# A minibinder against single-stranded DNA-binding protein

The target was single-stranded DNA-binding protein, which coats and protects exposed single strands of DNA.

Target sequence: MRSINRFTVAGNVGSVTSFNKAVKVSIAADRHWTNDAGKKETRTDWVTVTVFDDQAAWIKENVSKGQPVIAEGRINNSSYEKDGETIYTTDLVATTFNAFQVANANASD

The site lay mainly on the target's β-strands, where nonpolar A10, P68, I70 and F100 sat alongside polar T8, E72, T96 and N98. It also took in target R31 and H32 and a helix carrying Q55, W58 and I59. The binder, an 89-residue minibinder, met this surface with its N-terminal loop and its second and third helices.

Starting design: DAAAPFSGKKGTLAEVRAVLREAERLLRRVERDRDAPDPDTRRQIIQFLRLMIREARQIIREAERAGGDGDLPSVDFARRTLRILAARQ

Modelled complex:
Amino acid sequence: MRSINRFTVAGNVGSVTSFNKAVKVSIAADRHWTNDAGKKETRTDWVTVTVFDDQAAWIKENVSKGQPVIAEGRINNSSYEKDGETIYTTDLVATTFNAFQVANANASD
Amino acid sequence: DAAAPFSGKKGTLAEVRAVLREAERLLRRVERDRDAPDPDTRRQIIQFLRLMIREARQIIREAERAGGDGDLPSVDFARRTLRILAARQ
Repeated sequence: MRSINRFTVAGNVGSVTSFNKAVKVSIAADRHWTNDAGKKETRTDWVTVTVFDDQAAWIKENVSKGQPVIAEGRINNSSYEKDGETIYTTDLVATTFNAFQVANANASD
Repeated sequence: DAAAPFSGKKGTLAEVRAVLREAERLLRRVERDRDAPDPDTRRQIIQFLRLMIREARQIIREAERAGGDGDLPSVDFARRTLRILAARQ
């Protein structure tokens, strides 16, 4: 039996935050539906992915808010000690992070 | 790996053309199959396919203008994107 640990997120870049040898990228993924009353609803899911090392450096240099992005990778659970406490974290570690340029976007910021 | 879909070196014109054909084929399937997937996912798949198709076509035009033997970008990230999009359809 084969195990699977994978996530996929596609959307638009919100923020890029640098840490040591990593970057965290928030991605806006919109959902639309019609509720039981026939009203159209919208929700934005904000998903943060983590990228390490050389790929993180590329993102810092080349990725900005608004870009369409597809990320895929694995879910990583880890822990560390702080002041005698064990802190548990869950990270979406991207092994693929593709950012697209949008042609004819505003030339200015 | 993080990159643009067509990036780096050591790609070939044949590889870029193959990726273009694959992207066009998937786009036609997505546009034809109204039962899959949910509307938001379908819209995103179409958006990314159109961006990839446009970039591939531009690369091909530039390579043909330059005689076809230029240093072309790798298709590795574009192929990975196509696998992701195909799996969600």

All structures and outcomes here were predicted rather than measured, and real binding may differ. Each design was made from the best one so far, called the parent, and compared with it.

## The N-terminal loop and the middle of helix 2

The first design carried D1N, at the tip of the binder's loop. D1 hydrogen-bonded to target Q55 and paired its backbone with those of target T95 and F97. Predicted affinity held about level, and the parent was kept. N1 preserved the backbone pairing but lost the bond to Q55, while binder A2 came off F97, suggesting that neither lost contact counted for much.

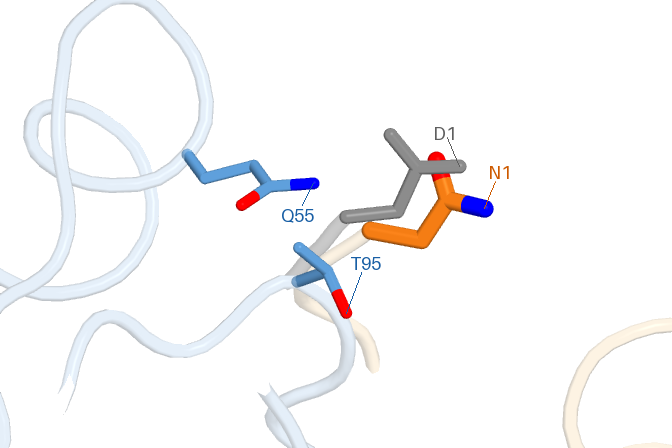
D1N, with the old side chain in gray, the new one in orange, and target Q55 and T95 in blue. Throughout, dashed lines are the polar contacts of just the one model drawn; the discussion ignores those that don't recur across predictions.

In helix 2, F48L replaced a ring that rested against target A10, P68, V69, I70 and F100. Predicted affinity rose, and this design became the parent. L48 touched only I70 and F100; elsewhere, binder R88 gained a hydrogen bond to target T8 and binder R80 stopped packing against target T96. The smaller side chain may have let the helices settle better while still covering nonpolar surface.

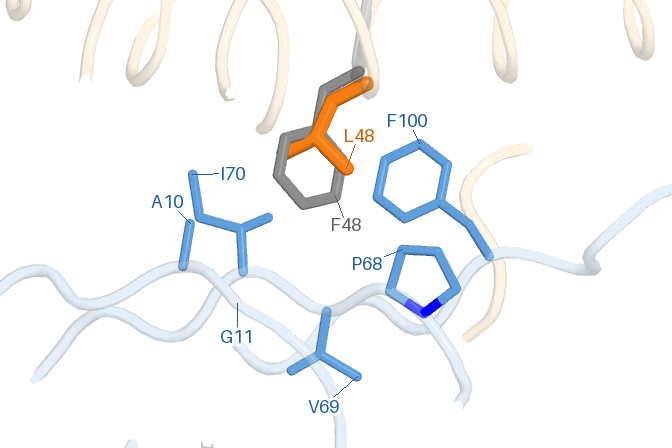
F48L among target A10, G11, P68, V69, I70 and F100.

A4S added a hydroxyl to a loop alanine that only grazed target W58 and A99. Predicted affinity fell sharply. The binder could no longer be placed with confidence, so there were no new contacts to interpret. One possibility is that the hydroxyl was shielded from water without finding a hydrogen-bond partner.

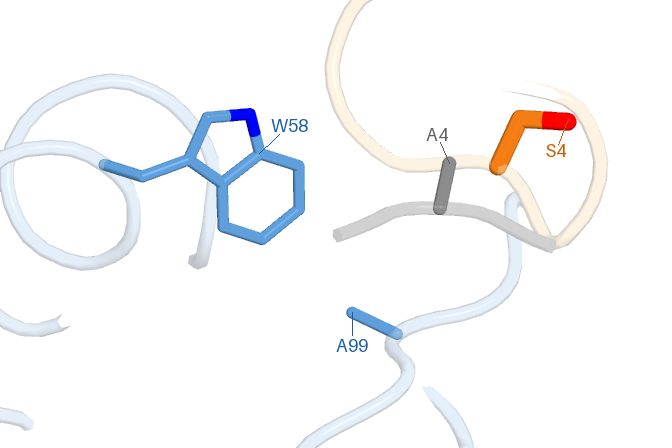
A4S laid onto the parent's pose, beside target W58 and A99.

Next along the loop, P5V exchanged a proline that lay against target F100. The result was a large fall in predicted affinity, with no reliable bound arrangement. Valine is also nonpolar, so the loss may reflect the shape of the proline ring or the restraint it puts on the backbone.

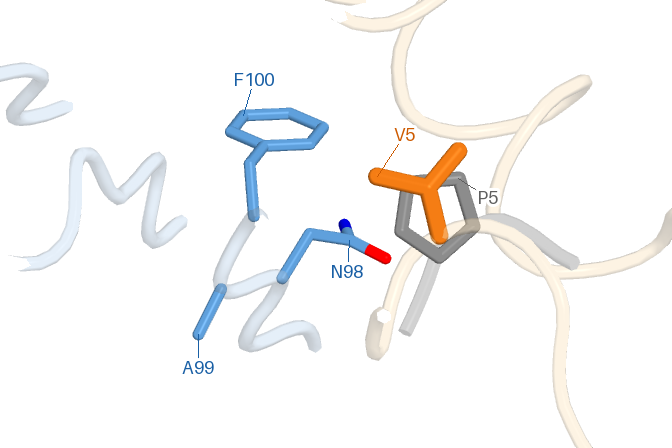
P5V next to target N98, A99 and F100.

L48E put a carboxylate where the binder's leucine contacted target I70 and F100. Predicted affinity dropped steeply, and the binder's position became uncertain. Burying a charge against these side chains would probably cost it its surrounding water and offer nothing in return.

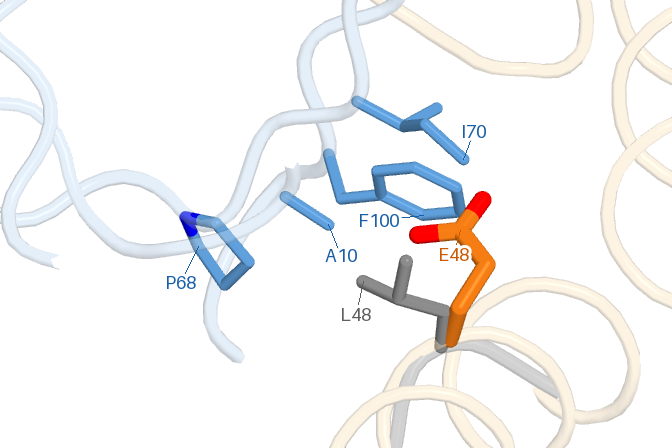
L48E superimposed on the parent's pose, with target A10, P68, I70 and F100.

## Helices 2 and 3 across the target's strands

Q47Y changed a helix 2 glutamine that made only glancing contact with target P68. Predicted affinity rose, and the substitution was carried forward with F48L. Y47 packed against P68, and contacts were also gained between binder A2 and target W58 and between binder I84 and target T96. Aromatic rings often stack well on proline, which plausibly contributed to the gain.

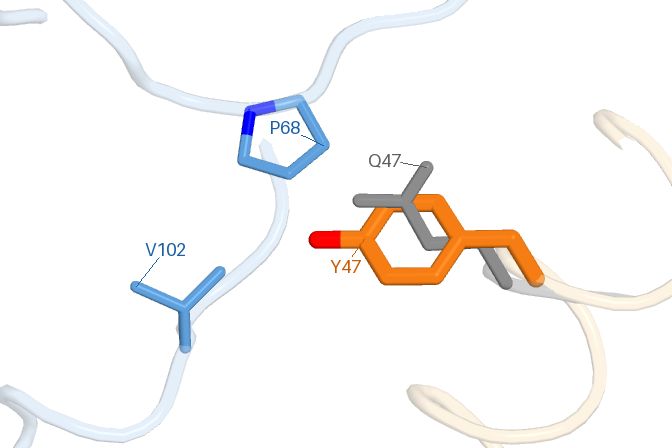
Q47Y beside target P68 and V102.

Further along helix 2, M52R replaced a methionine that leaned on target F100 in the parent. Predicted affinity fell a long way, and no trustworthy complex emerged. Methionine offers a flexible nonpolar surface to an aromatic ring, whereas the larger, charged arginine was probably hard to accommodate in the same space.

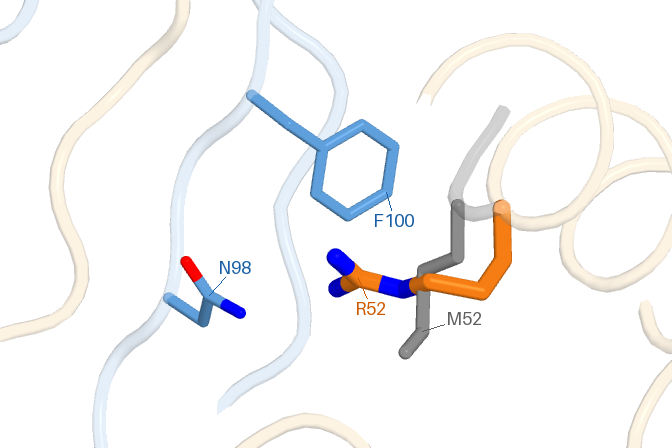
M52R near target N98 and F100.

Q44I placed a branched, nonpolar side chain in helix 2 where glutamine packed against target A10. Predicted affinity was essentially unchanged, so the parent stayed. I44 also touched A10, while binder A2 lost its contact with target W58. The glutamine amide therefore seemed dispensable, although extra hydrophobicity brought no clear benefit.

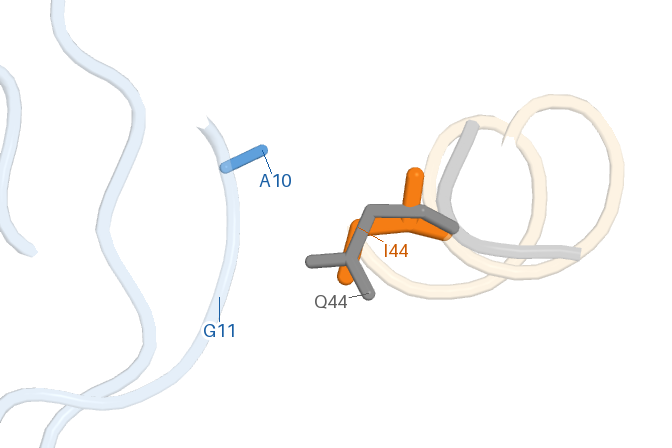
Q44I alongside target A10 and G11.

In helix 3, I84L moved the branch point of a side chain that touched target I70, E72 and T96. Predicted affinity fell. L84 still reached E72 and T96 but not I70, and binder L48 and L85 lost I70 as well. The shape of isoleucine appeared to help this whole nonpolar cluster close around the target residue.

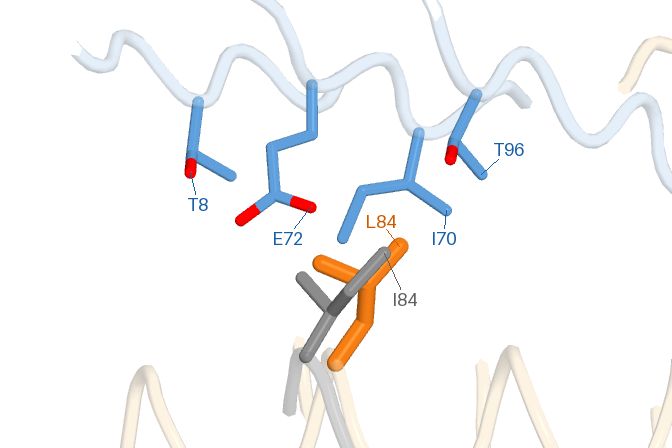
I84L with target T8, I70, E72 and T96.

L48K introduced a positive charge in place of the helix 2 leucine that sat on target I70 and F100. A steep fall in predicted affinity followed, and the prediction settled on no dependable placement. Since glutamate had done the same, the likely problem was burying a charge of either sign.

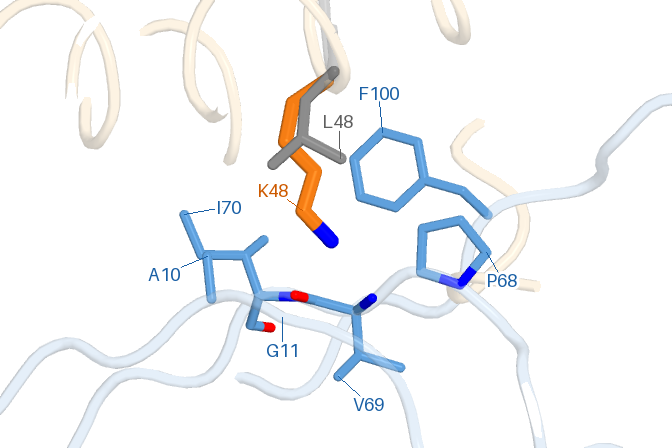
L48K laid onto the parent's pose, among target A10, G11, P68, V69, I70 and F100.

A helical turn away, L51W enlarged a leucine that contacted target P68 and F100. Predicted affinity fell heavily, leaving the binding geometry unresolved. Tryptophan is hydrophobic too, but its broad, rigid ring may not have fitted the space that leucine occupied.

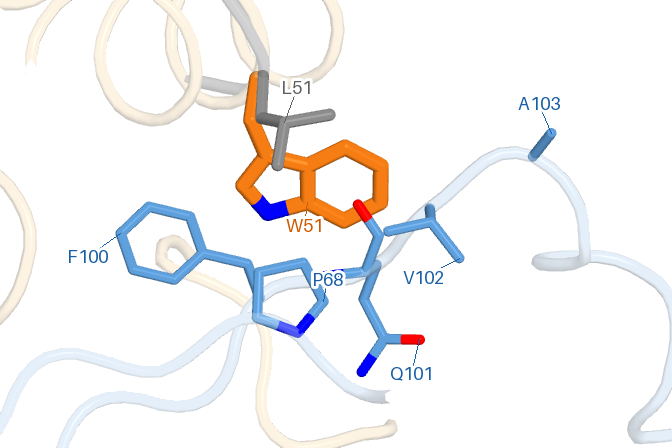
L51W overlaid on the parent's pose, with target P68 and F100 through A103.

Q44K gave a positive charge to the binder position lying against target A10. This design fell below the parent in predicted affinity. K44 still packed on A10, so the contacts did not explain the result, though a charge close to nonpolar surface may have carried a cost.

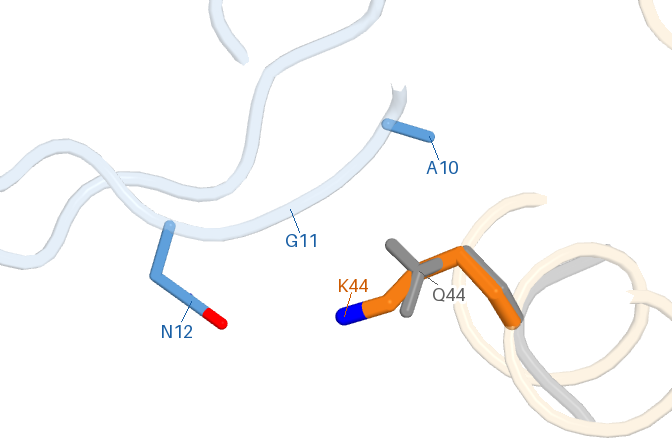
Q44K near target A10, G11 and N12.

Q44D exchanged the same glutamine, with its contact to target A10, for a shorter, acidic residue. Predicted affinity went down. D44 made no consistent contact with the target. Taken with the isoleucine and lysine designs, this suggested that position 44 was best served by an uncharged side chain able to reach A10.

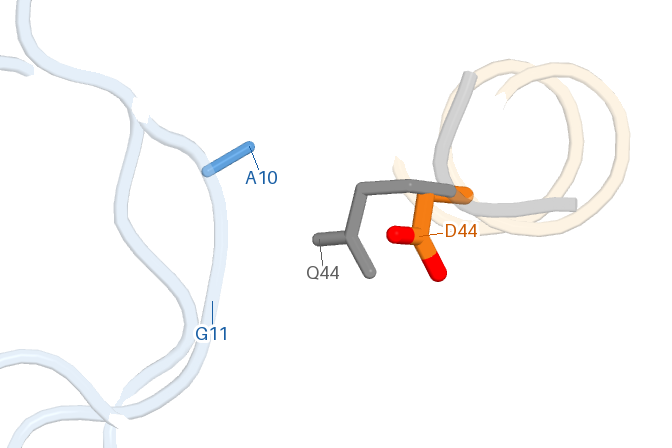
Q44D beside target A10 and G11.

L51V shortened the binder leucine that spanned target P68 and F100. The fall in predicted affinity was large, and the complex could not be modelled with confidence. Valine has less reach and is less comfortable in a helix. With tryptophan also disfavored, the position seemed to need a close match in size and shape.

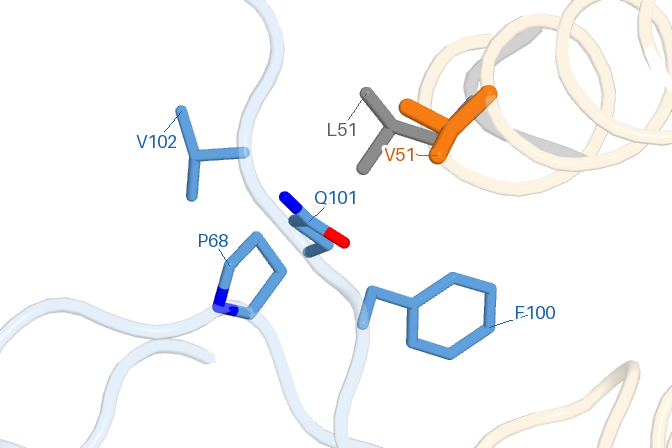
L51V with target P68, F100, Q101 and V102.

## Around target F100 and P68

Back in the binder's loop, P5Y substituted an aromatic residue for the proline resting on target F100. Predicted affinity fell far below the parent's, with no convincing placement of the binder. As with valine, a likely explanation was the loss of proline's compact ring and the backbone conformation it imposes.

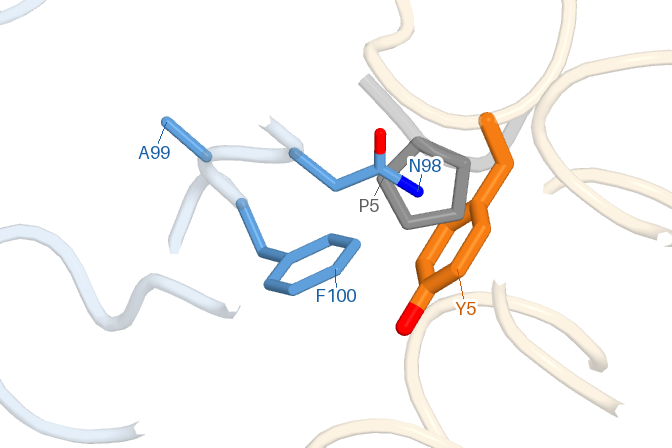
P5Y alongside target N98, A99 and F100.

Y47M swapped the helix 2 tyrosine on target P68 for a flexible, nonpolar chain. There was a fall in predicted affinity. M47 still packed against P68, so simply touching the proline was apparently not enough. A flat, rigid ring may have covered it better than either methionine or the original glutamine.

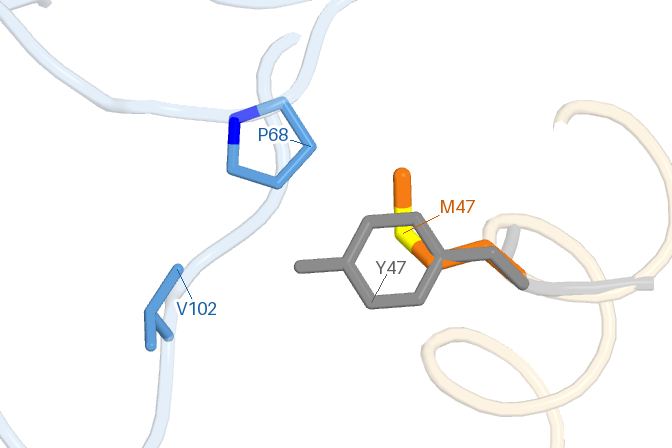
Y47M next to target P68 and V102.

E55Y altered a helix 2 glutamate that had no lasting contact with the target. Predicted affinity fell, even though Y55 packed against target F100 and Q101 and hydrogen-bonded to the Q101 backbone. These added contacts did not account for the outcome. The glutamate may have been useful within the binder, perhaps by pairing with nearby arginines.

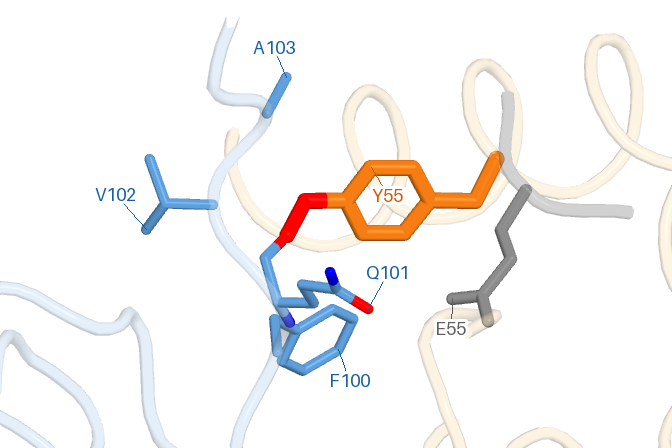
E55Y with target F100, Q101, V102 and A103.

## At target N98 and H32

In helix 3, F77N replaced a phenylalanine whose backbone hydrogen-bonded to target N98. Predicted affinity rose, making this design the parent. N77 kept that bond and also packed against N98.

The binder's loop shifted too. A3 gained packing on target W58 and I59, A2 stopped packing on target Q55, and D1 gave up its backbone pairing with target T95 and F97 and came near the like-charged target D54. A small polar residue may have suited N98 and left the loop room to settle, but the local and distant effects could not be separated.

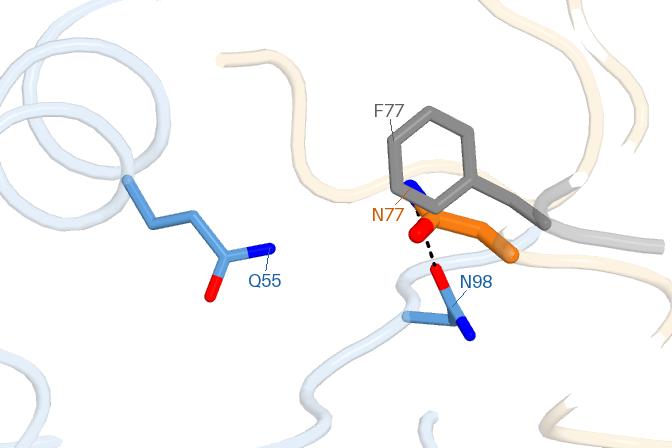
F77N with target Q55 and N98.

D40Y changed an aspartate early in helix 2 that packed against target R31 and H32 and hydrogen-bonded to both the backbone and side chain of H32. Predicted affinity fell sharply. Y40 retained only packing on H32; in the loop, binder A2 lost target W58, A3 lost target I59, and D1 moved away from target D54. The short carboxylate probably supplied a hydrogen-bond geometry, and a favorable charge near R31, that tyrosine could not reproduce.

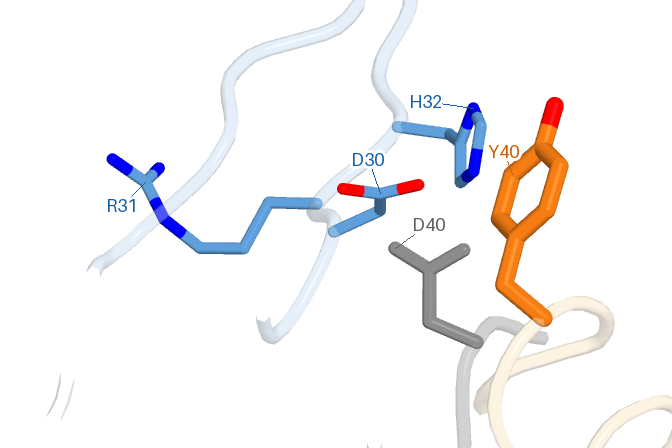
D40Y beside target D30, R31 and H32.

## The interface as a whole

The best design combined F48L, Q47Y and F77N. Its predicted affinity was far above that of the starting design, and its interface was modelled with confidence.

Final sequence: DAAAPFSGKKGTLAEVRAVLREAERLLRRVERDRDAPDPDTRRQIIYLLRLMIREARQIIREAERAGGDGDLPSVDNARRTLRILAARQ

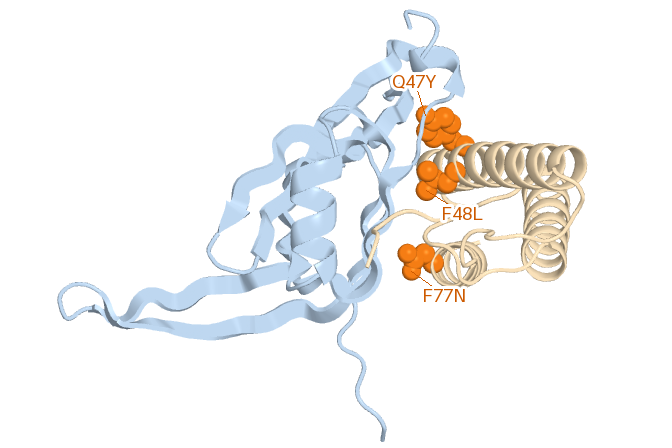
The final complex, with the target in pale blue, the binder in pale orange, and the side chains that differ from the start as orange spheres.

The predictions favored a closely fitted nonpolar center over target P68, I70 and F100. On the binder, that meant leucine at 48 and 51, methionine at 52, an aromatic ring at 47 to cover P68, and isoleucine at 84 to meet I70 together with L85. In the loop, they favored proline at 5 against target F100 and alanine at 4 beside target W58.

Around this center, the preferred binder residues were mostly polar: aspartate at 40 to hydrogen-bond with target H32, and asparagine at 77 against target N98. Position 44 accepted either glutamine or isoleucine against target A10, and position 1 either aspartate or asparagine. Binder R54, T81 and R88 contacted target A103, N98 and T8 respectively, but were never varied, so their importance remained untested.

The predictions argued against charge at binder positions 44, 48 and 52, against making 51 larger or smaller, and against replacing A4, P5 or D40. More contact was not a dependable guide: tyrosine at 55 added contacts and lowered predicted affinity, whereas leucine at 48 touched less of the target than phenylalanine and raised it.